Mutating a nanobody against PTS sugar transporter subunit IIB

The surface that this nanobody covers on its target, PTS sugar transporter subunit IIB from Erysipelotrichia, is a patch of helices and neighbouring loops. All structures and binding outcomes here are computed, not measured.

Target sequence: MISVIRIDDRLLHGQVALLWTQTYSIHTVVIVNDKVVNDEFLKMTLGLAKPIGVELKIISVADGIAYMREQIETTRRVMVIINNLLDAKRIFDELDLPSLNFGNLRERADSARYAPAISLTSEDIEICKYLLDKGVELEIRRTPDESKTLIKKLLNK

Starting binder: QVQLQESGGGLVQAGGSLRLSCAVSGSNLDFDLMGWYRQAPGKQREFVASILDEGFALYRDSVKGRFTISRDNAKNTVYLQMNSLKPEDTAVYYCNALRFTFTGDKLGDQYWGQGTQVTVSS

Co-folded model of the target and the binder:
């Protein structure tokens, strides 16, 4: 089952990853990114940040969609980490998933801050509207114990 | 402008030690990965060490146990403590900083220093 899909532009942040993997009893963390798969030193360095007792996969977006499709019907608890909304759109276009967590998305060129840890570009906002129209929950939490802040409410005002 | 400035290079006898520093100026951006590369004359630039913002570090096998990378996130500075130096460690050492983004075809915004010379005499 896909327990959590999270945007975190730091990818694997050890203390935060530990909290999420313990709270949801995660078996496998999957980092889905077309550029990280080609950087051997980054992959090895991220492997050192892996929570104890959790499997880590670092795979392309295409392979990630295939993997997620296989795991939806299994009892293996999976947490998926992506670092951008374009890749989120690619995933949600192929898979009928109910929710996307916004953990961290820092300031970039042409972005505006919508929450303490979340900055969005005009393109990001269009993708958010698209996903909301599909019925996807877009929620902000850095840690699993926080109350959700809904992107829908931030965009409506 | 983001600029990386290395310091701490120089001439040292084999078996000696040096401490390299690299400070980021012109920005208060958080960097996800910082590291050190080196290039000897006539050779390709090679990886030495990298460190995530949480302190998880990776080393080239030939420097493990002799070199220690560390970082001070408040100062946006990365360090390389080099002990038990060998003539083979002679190179220009470059600082690298990477902030993950999703613009273009790049992994993120990557910045390089100008380099600092390390010379280890036998």
């Amino acid at each position: 089952m896909i327990s959590v899909i999270r945007i975190d532009d730091r990818l694997l942040h050890g203390q935060v990853a530990l909290l999420w993997t313990q709270t949801y009893s995660i078996h496998t963390v999957v980092i889905v990114n077309d550029k990280v798969v080609n950087d051997e030193f980054l992959k090895m360095t991220l492997g050192l940040a892996k929570p104890i007792g959790v499997e880590l996969k670092i795979i392309s977006v295409a392979d990630g969609i295939a993997y997620m499709r296989e795991q939806i019907e299994t009892t293996r608890r999976v947490m998926v980490i992506i670092n951008n909304l374009l890749d989120a759109k690619r995933i949600f276009d192929e898979l009928d998933l109910p929710s996307l967590n916004f953990g961290n998305l820092r300031e970039r060129a042409d972005s505006a801050r919508y929450a303490p840890a979340i900055s969005l570009t005009s393109e990001d906002i269009e993708i958010c509207k698209y996903l909301l129209d599909k019925g996807v929950e877009l929620e902000i939490r850095r840690t699993p114990d926080e109350s959700k802040t809904l992107i829908k409410k931030l965009l409506n005002k | 402008q983001v600029q990386l400035q290395e310091s701490g290079g120089g001439l040292v006898q084999a078996g000696g030690s040096l401490r390299l520093s690299c400070a980021v100026s012109g920005s208060n951006l958080d960097f996800d990965l910082m590291g050190w590369y080196r290039q000897a004359p006539g050779k390709q630039r090679e990886f030495v060490a990298s460190i995530l913002d949480e302190g998880f570090a990776l080393y080239r096998d030939s420097v493990k146990g002799r070199f220690t990378i560390s970082r001070d996130n408040a100062k946006n500075t990365v360090y390389l403590q080099m002990n038990s130096l060998k003539p083979e460690d002679t190179a220009v050492y470059y600082c690298n900083a990477l902030r993950f983004t999703f613009t273009g075809d790049k992994l993120g915004d990557q910045y390089w220093g100008q380099g600092t010379q390390v010379t280890v005499s036998s």

Residues are numbered sequentially along each chain, without an antibody numbering scheme. Mutations are always in the binder, and each variant is compared with the parent sequence, the best design up to that point.

1. How does the Asp32Lys variant fare against the target compared with the parent sequence? It is predicted to fare worse. Asp32, in CDR1, forms a salt bridge with target Arg106, whereas the lysine variant cannot be placed with confidence. Reversing the charge probably turns attraction into repulsion. Asp32 stays.

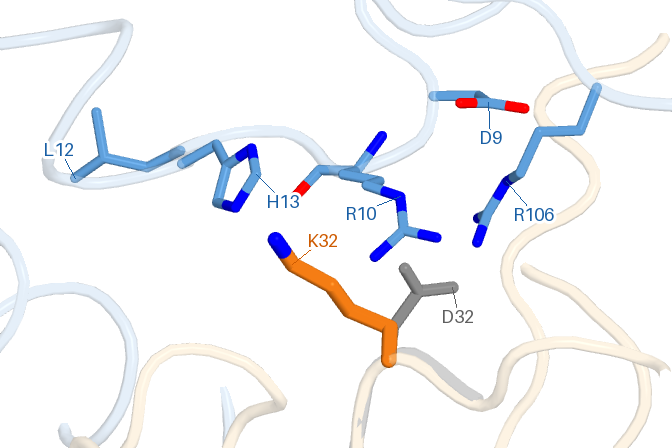
Asp32Lys laid onto the earlier design's pose, with the old side chain gray, the new one orange, and target residues including Arg10 and Arg106 blue. These views use one predicted model apiece and draw its polar contacts as dashes; the text goes by what most predictions agree on, which may be fewer bonds.

2. What do Asp53Tyr and Thr103Ser together do to affinity for the target? They raise the predicted affinity. In CDR2, Asp53 gives up a salt bridge with target Arg10, and the tyrosine lies against that arginine instead, a pairing that suits an aromatic ring. Position 103, in CDR3, makes no lasting contact before or after. Tyrosine is the likelier contributor, though neither mutation is tested alone. Both enter the parent sequence.

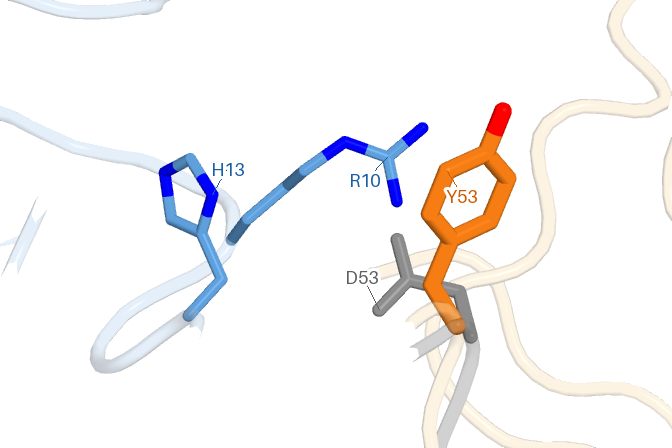
Asp53Tyr beside target Arg10 and His13.

3. Could Tyr53Gln with Thr101Glu give the binder a tighter hold on the target? No, the modelled hold is far looser. In the parent sequence, Tyr53 rests on target Arg10 and CDR3's Thr101 on target Arg108; the variant has no reliable placement. Losing the ring may hurt, as may fitting a longer, charged side chain at 101, but the effects cannot be separated. Neither is kept.

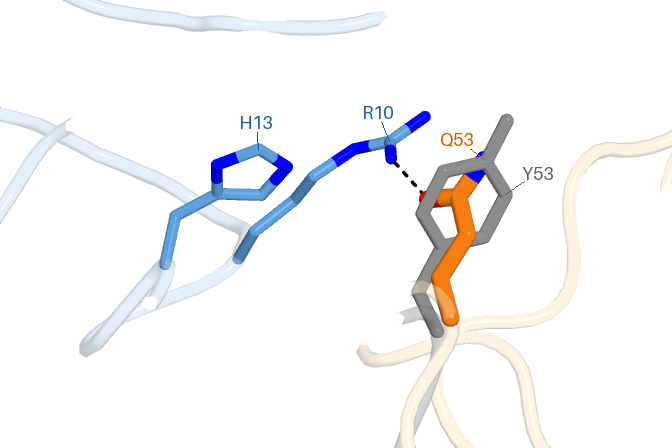
Tyr53Gln near target Arg10 and His13.

4. True or false: Asp30Tyr strengthens binding to the target. False; predicted binding gets much weaker. Asp30, in CDR1, forms salt bridges with target Arg10 and Arg106, and also lies against Arg106 and hydrogen bonds to it through the backbone. With tyrosine, the binding mode becomes uncertain. A bulky neutral ring seems a poor substitute for a small acid between two positive charges, so Asp30 remains.

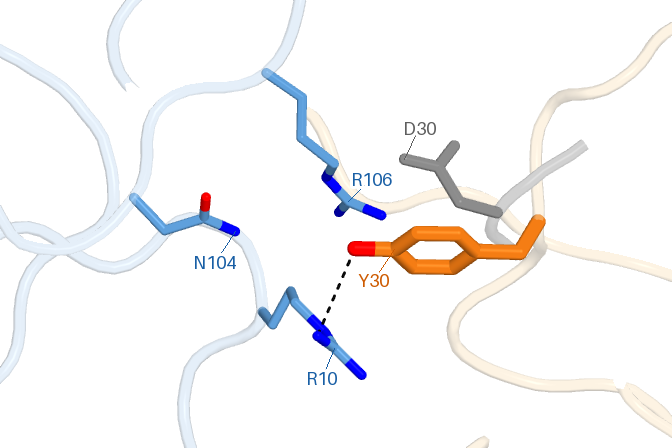
Asp30Tyr with target Arg10, Asn104 and Arg106.

5. How does the variant carrying Glu54Asp and Leu107Val compare with the parent sequence? It fares worse in the prediction. Glu54, in CDR2, hydrogen bonds to target His13 and the Gly14 backbone, while Leu107, in CDR3, nestles against target Lys35, Val36, Asp39 and Leu42. Both replacements are shorter and might fall short of their partners, but no dependable structure emerges to show this. The pair is dropped.

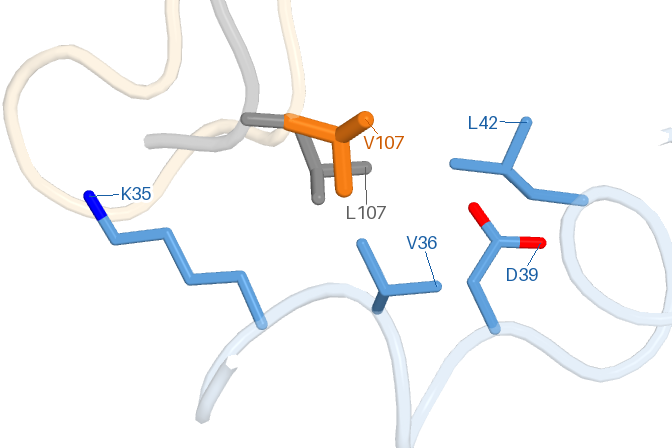
Leu107Val facing target Lys35, Val36, Asp39 and Leu42.

6. What does Gly104Trp do to affinity for the target? It lowers the computed affinity. Gly104, in CDR3, only grazes target Lys35, and the tryptophan variant settles into no convincing position. Such a large side chain may crowd the interface or disturb the loop's shape. The parent sequence is unchanged.

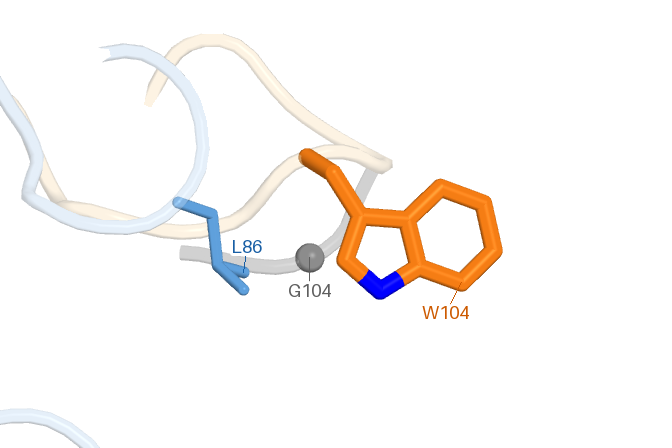
Gly104Trp near target Leu86.

7. Could Asp32Glu tighten the binder's hold? No, a looser hold is expected. In the current parent sequence, Asp32 lies against target Arg10 and forms salt bridges with both Arg10 and Arg106. Glutamate preserves the charge, yet leaves the complex poorly defined. Taken with the lysine result, this suggests that length matters here as well as charge. Aspartate is retained.

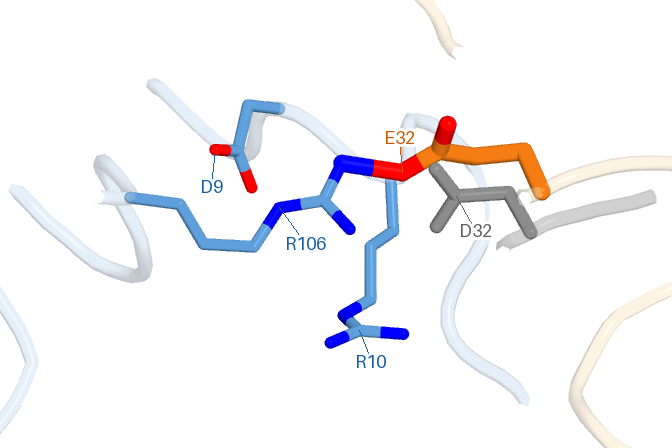
Asp32Glu with target Asp9, Arg10 and Arg106.

8. True or false: Asp30Leu with Leu107Ile strengthens binding. False; modelled binding is far weaker, with no trustworthy arrangement of the two proteins. Leucine cannot make Asp30's salt bridges to target Arg10 and Arg106, and isoleucine reshapes the side chain that meets target Lys35, Val36, Asp39 and Leu42. Losing the acid could be enough, given the Asp30Tyr result, but isoleucine may contribute. Both are discarded.

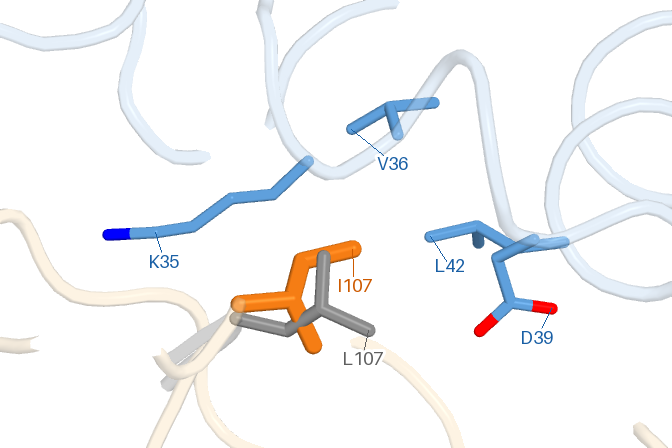
Leu107Ile facing target Lys35, Val36, Asp39 and Leu42.

9. How does the Phe102Ala variant fare against the target? It is predicted to fare far better than the parent sequence. Phe102, in CDR3, presses on target Leu11, Val36 and Asn83, whereas alanine sits against target Asn84 and Arg108. The binder's Arg99 also loses a hydrogen bond to the target's Glu107 backbone. These contacts alone do not explain so large a gain; perhaps removing the ring lets the loop sit more comfortably. Ala102 is carried forward.

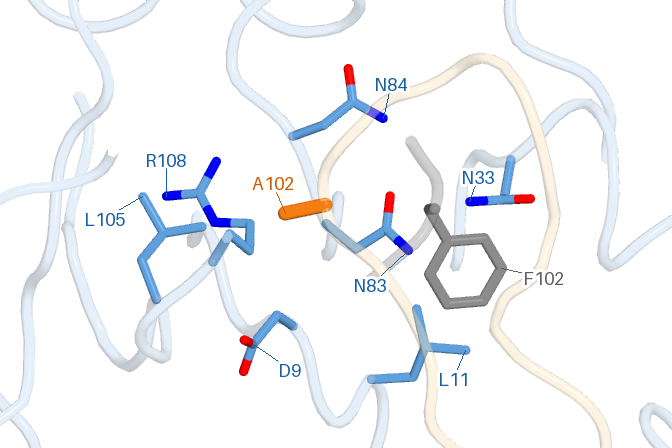
Phe102Ala among target residues including Leu11, Asn83, Asn84 and Arg108.

10. What does Gly104Pro do to affinity? It raises it, according to the prediction. Glycine now merely brushes target Lys35 and Asn84, while proline fits against target Asn84 and Leu86. Its compact ring probably adds nonpolar contact and steadies CDR3 without the bulk of tryptophan. Pro104 joins the parent sequence.

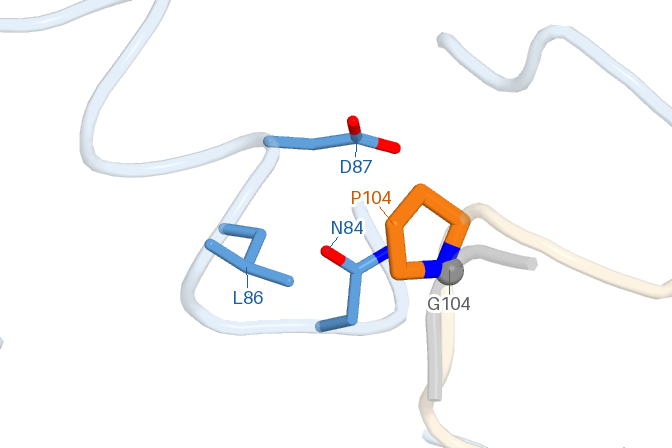
Gly104Pro beside target Asn84, Leu86 and Asp87.

11. Could Glu54Asp alone give a tighter hold? No, the predicted hold stays similar. Glutamate lies against target His13 and Gly14, hydrogen bonding to His13 and to the backbones of Gly14 and Gln15. Aspartate keeps only the Gly14 bond, and the binder's Ala102 slips off target Asn84. The lost contacts appear dispensable, which casts suspicion on Leu107Val in variant 5, although the parent sequence has since changed. Glu54 stays.

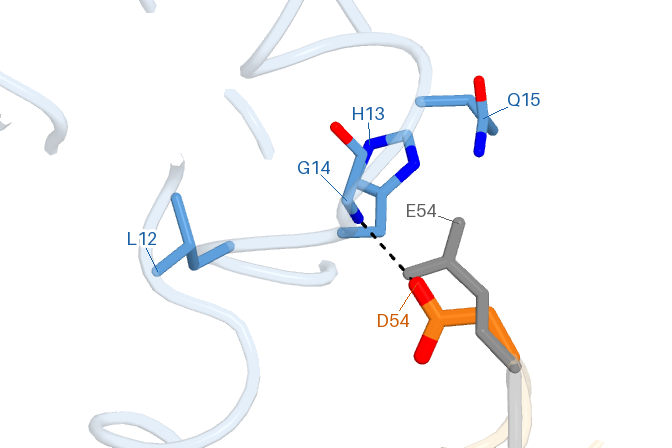
Glu54Asp beside target His13, Gly14 and Gln15.

12. True or false: Phe31Ile strengthens binding. False; computed binding is essentially unchanged. Either side chain at this CDR1 position only skims target Arg10, so there is probably little to gain or lose. The mutation is not adopted.

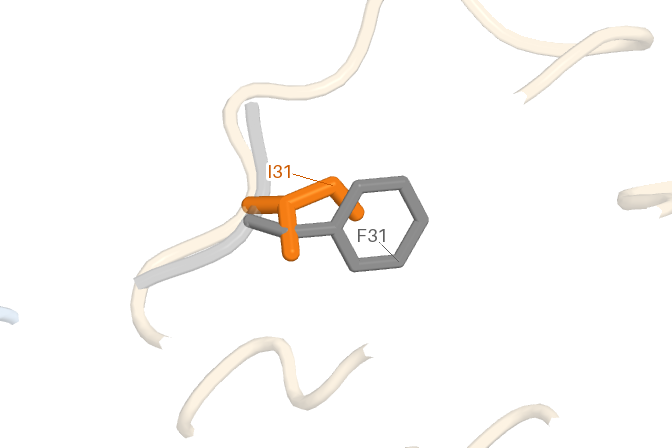
Phe31Ile, with no target residue close enough to be drawn.

13. How does the Phe56Tyr variant compare with the parent sequence? It fares about equally in the prediction. Both rings at this CDR2 position cover Leu48 and Ala49 on a target helix, and the added hydroxyl gains no new partner. The shared ring seems to do the work. Phe56 is kept.

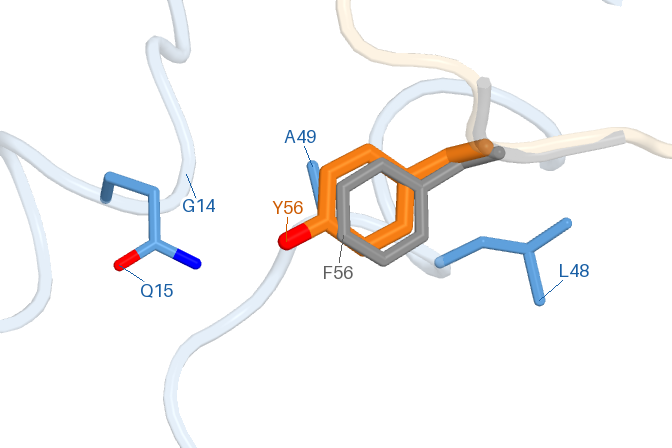
Phe56Tyr with target Gly14, Gln15, Leu48 and Ala49.

14. What does Phe100Tyr do to affinity? It leaves the predicted affinity about the same. In CDR3, tyrosine touches target Arg10, Leu11 and Leu42 just as phenylalanine does. Elsewhere, the binder's Leu107 gains contact with target Asp39, while its Glu54 loses hydrogen bonds to target His13 and the Gln15 backbone. The site apparently accepts either ring, and Phe100 remains.

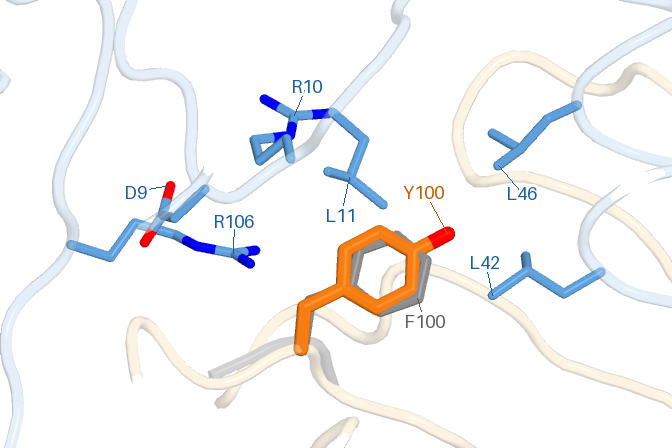
Phe100Tyr among target residues including Arg10, Leu11 and Leu42.

15. Could Leu58Ile give the binder a tighter hold? No, the computed hold is looser. Both side chains at this CDR2 position meet target Phe41, Met44, Thr45 and Leu48. However, the binder's Glu54 loses its bond to the target's Gln15 backbone, and its Ala102 leaves target Asn84. Variant 11 tolerates those same losses, so the contacts do not explain the decline. Isoleucine, branching nearer the backbone, may simply fit the helix less well. Leu58 stays.

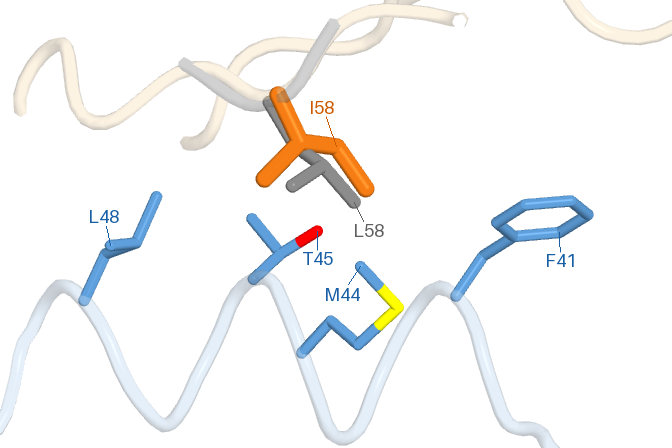
Leu58Ile against target Phe41, Met44, Thr45 and Leu48.

16. True or false: Ser103Tyr strengthens binding. False; predicted binding hardly changes. Serine makes only glancing contact with target Asn83 and Asn84. Tyrosine reaches target Arg108, but the binder's Ala102 loses contact with Asn84, and the two changes may offset each other. Ser103 is retained.

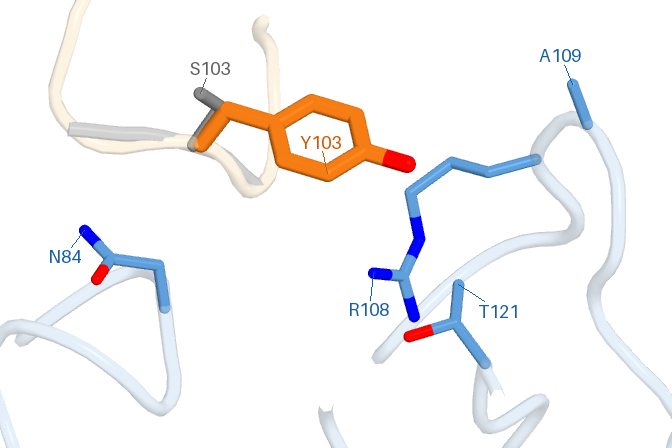
Ser103Tyr near target Asn84 and Arg108.

17. How does the variant with Leu98Ile and Leu107Val fare against the target? It is expected to fare worse than the parent sequence. Position 98, in CDR3, has no persistent target contact with either side chain. Valine at 107 still meets target Lys35 and Val36 but no longer reaches Leu42. The binder's Leu58 and Ala102 also lose contact with target Thr45 and Asn84, respectively. The shorter valine is a plausible cause, though an indirect effect of Ile98 cannot be excluded. Neither is kept.

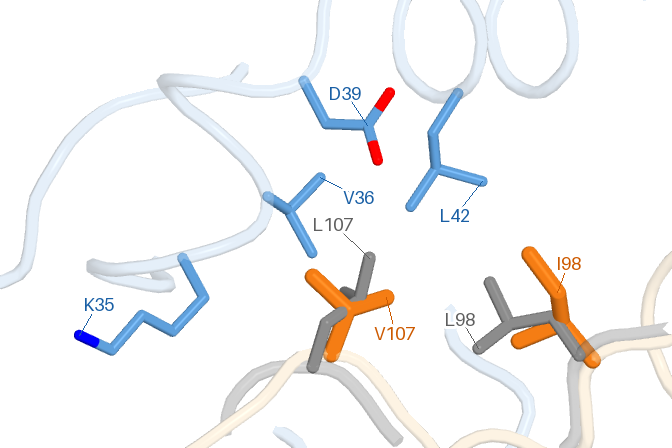
Leu107Val and Leu98Ile, with target Lys35, Val36, Asp39 and Leu42.

The best design overall is variant 10, carrying Asp53Tyr, Phe102Ala, Thr103Ser and Gly104Pro. It is predicted to bind far better than the starting binder, and its modelled interface is moderately confident.

Final binder: QVQLQESGGGLVQAGGSLRLSCAVSGSNLDFDLMGWYRQAPGKQREFVASILYEGFALYRDSVKGRFTISRDNAKNTVYLQMNSLKPEDTAVYYCNALRFTASPDKLGDQYWGQGTQVTVSS

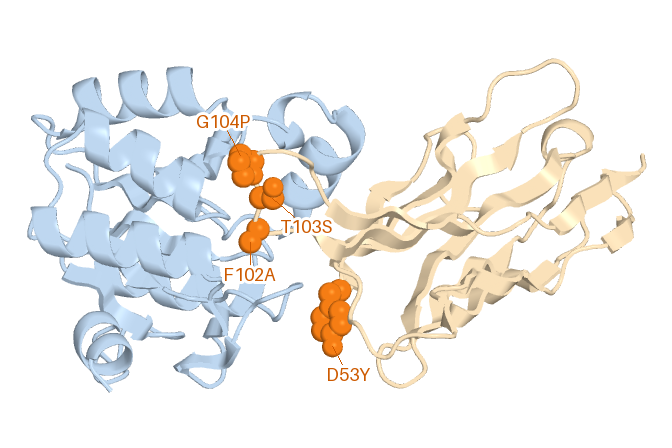
The whole final complex, with the target pale blue, the binder pale orange, and side chains that differ from the start as orange spheres.

Around the target's Arg10 and Arg106, the predictions favor short acids in CDR1. Binder Asp32 bridges both arginines, and neither lysine nor glutamate replaces it well. Asp30 also seems worth keeping, although its salt bridges are not among the final design's contacts. Tyrosine at 53, lying on Arg10, is favored with the caveat that it arrives alongside Ser103.

On the target's helices, the predictions favor nonpolar side chains of a particular shape: leucine at binder position 58 against Phe41, Met44, Thr45 and Leu48, and probably leucine at 107 against Lys35, Val36 and Leu42, though 107 is never changed alone. Either phenylalanine or tyrosine serves at 56 and 100, and either acid at 54 in the final design. Near target Asn84, Leu86 and Arg108, compact residues do best, with alanine at 102 and proline at 104, while 103 is more forgiving. The predictions argue against large rings at 102 and 104, removing the CDR1 acids, and swapping the interface leucines for side chains that branch nearer the backbone.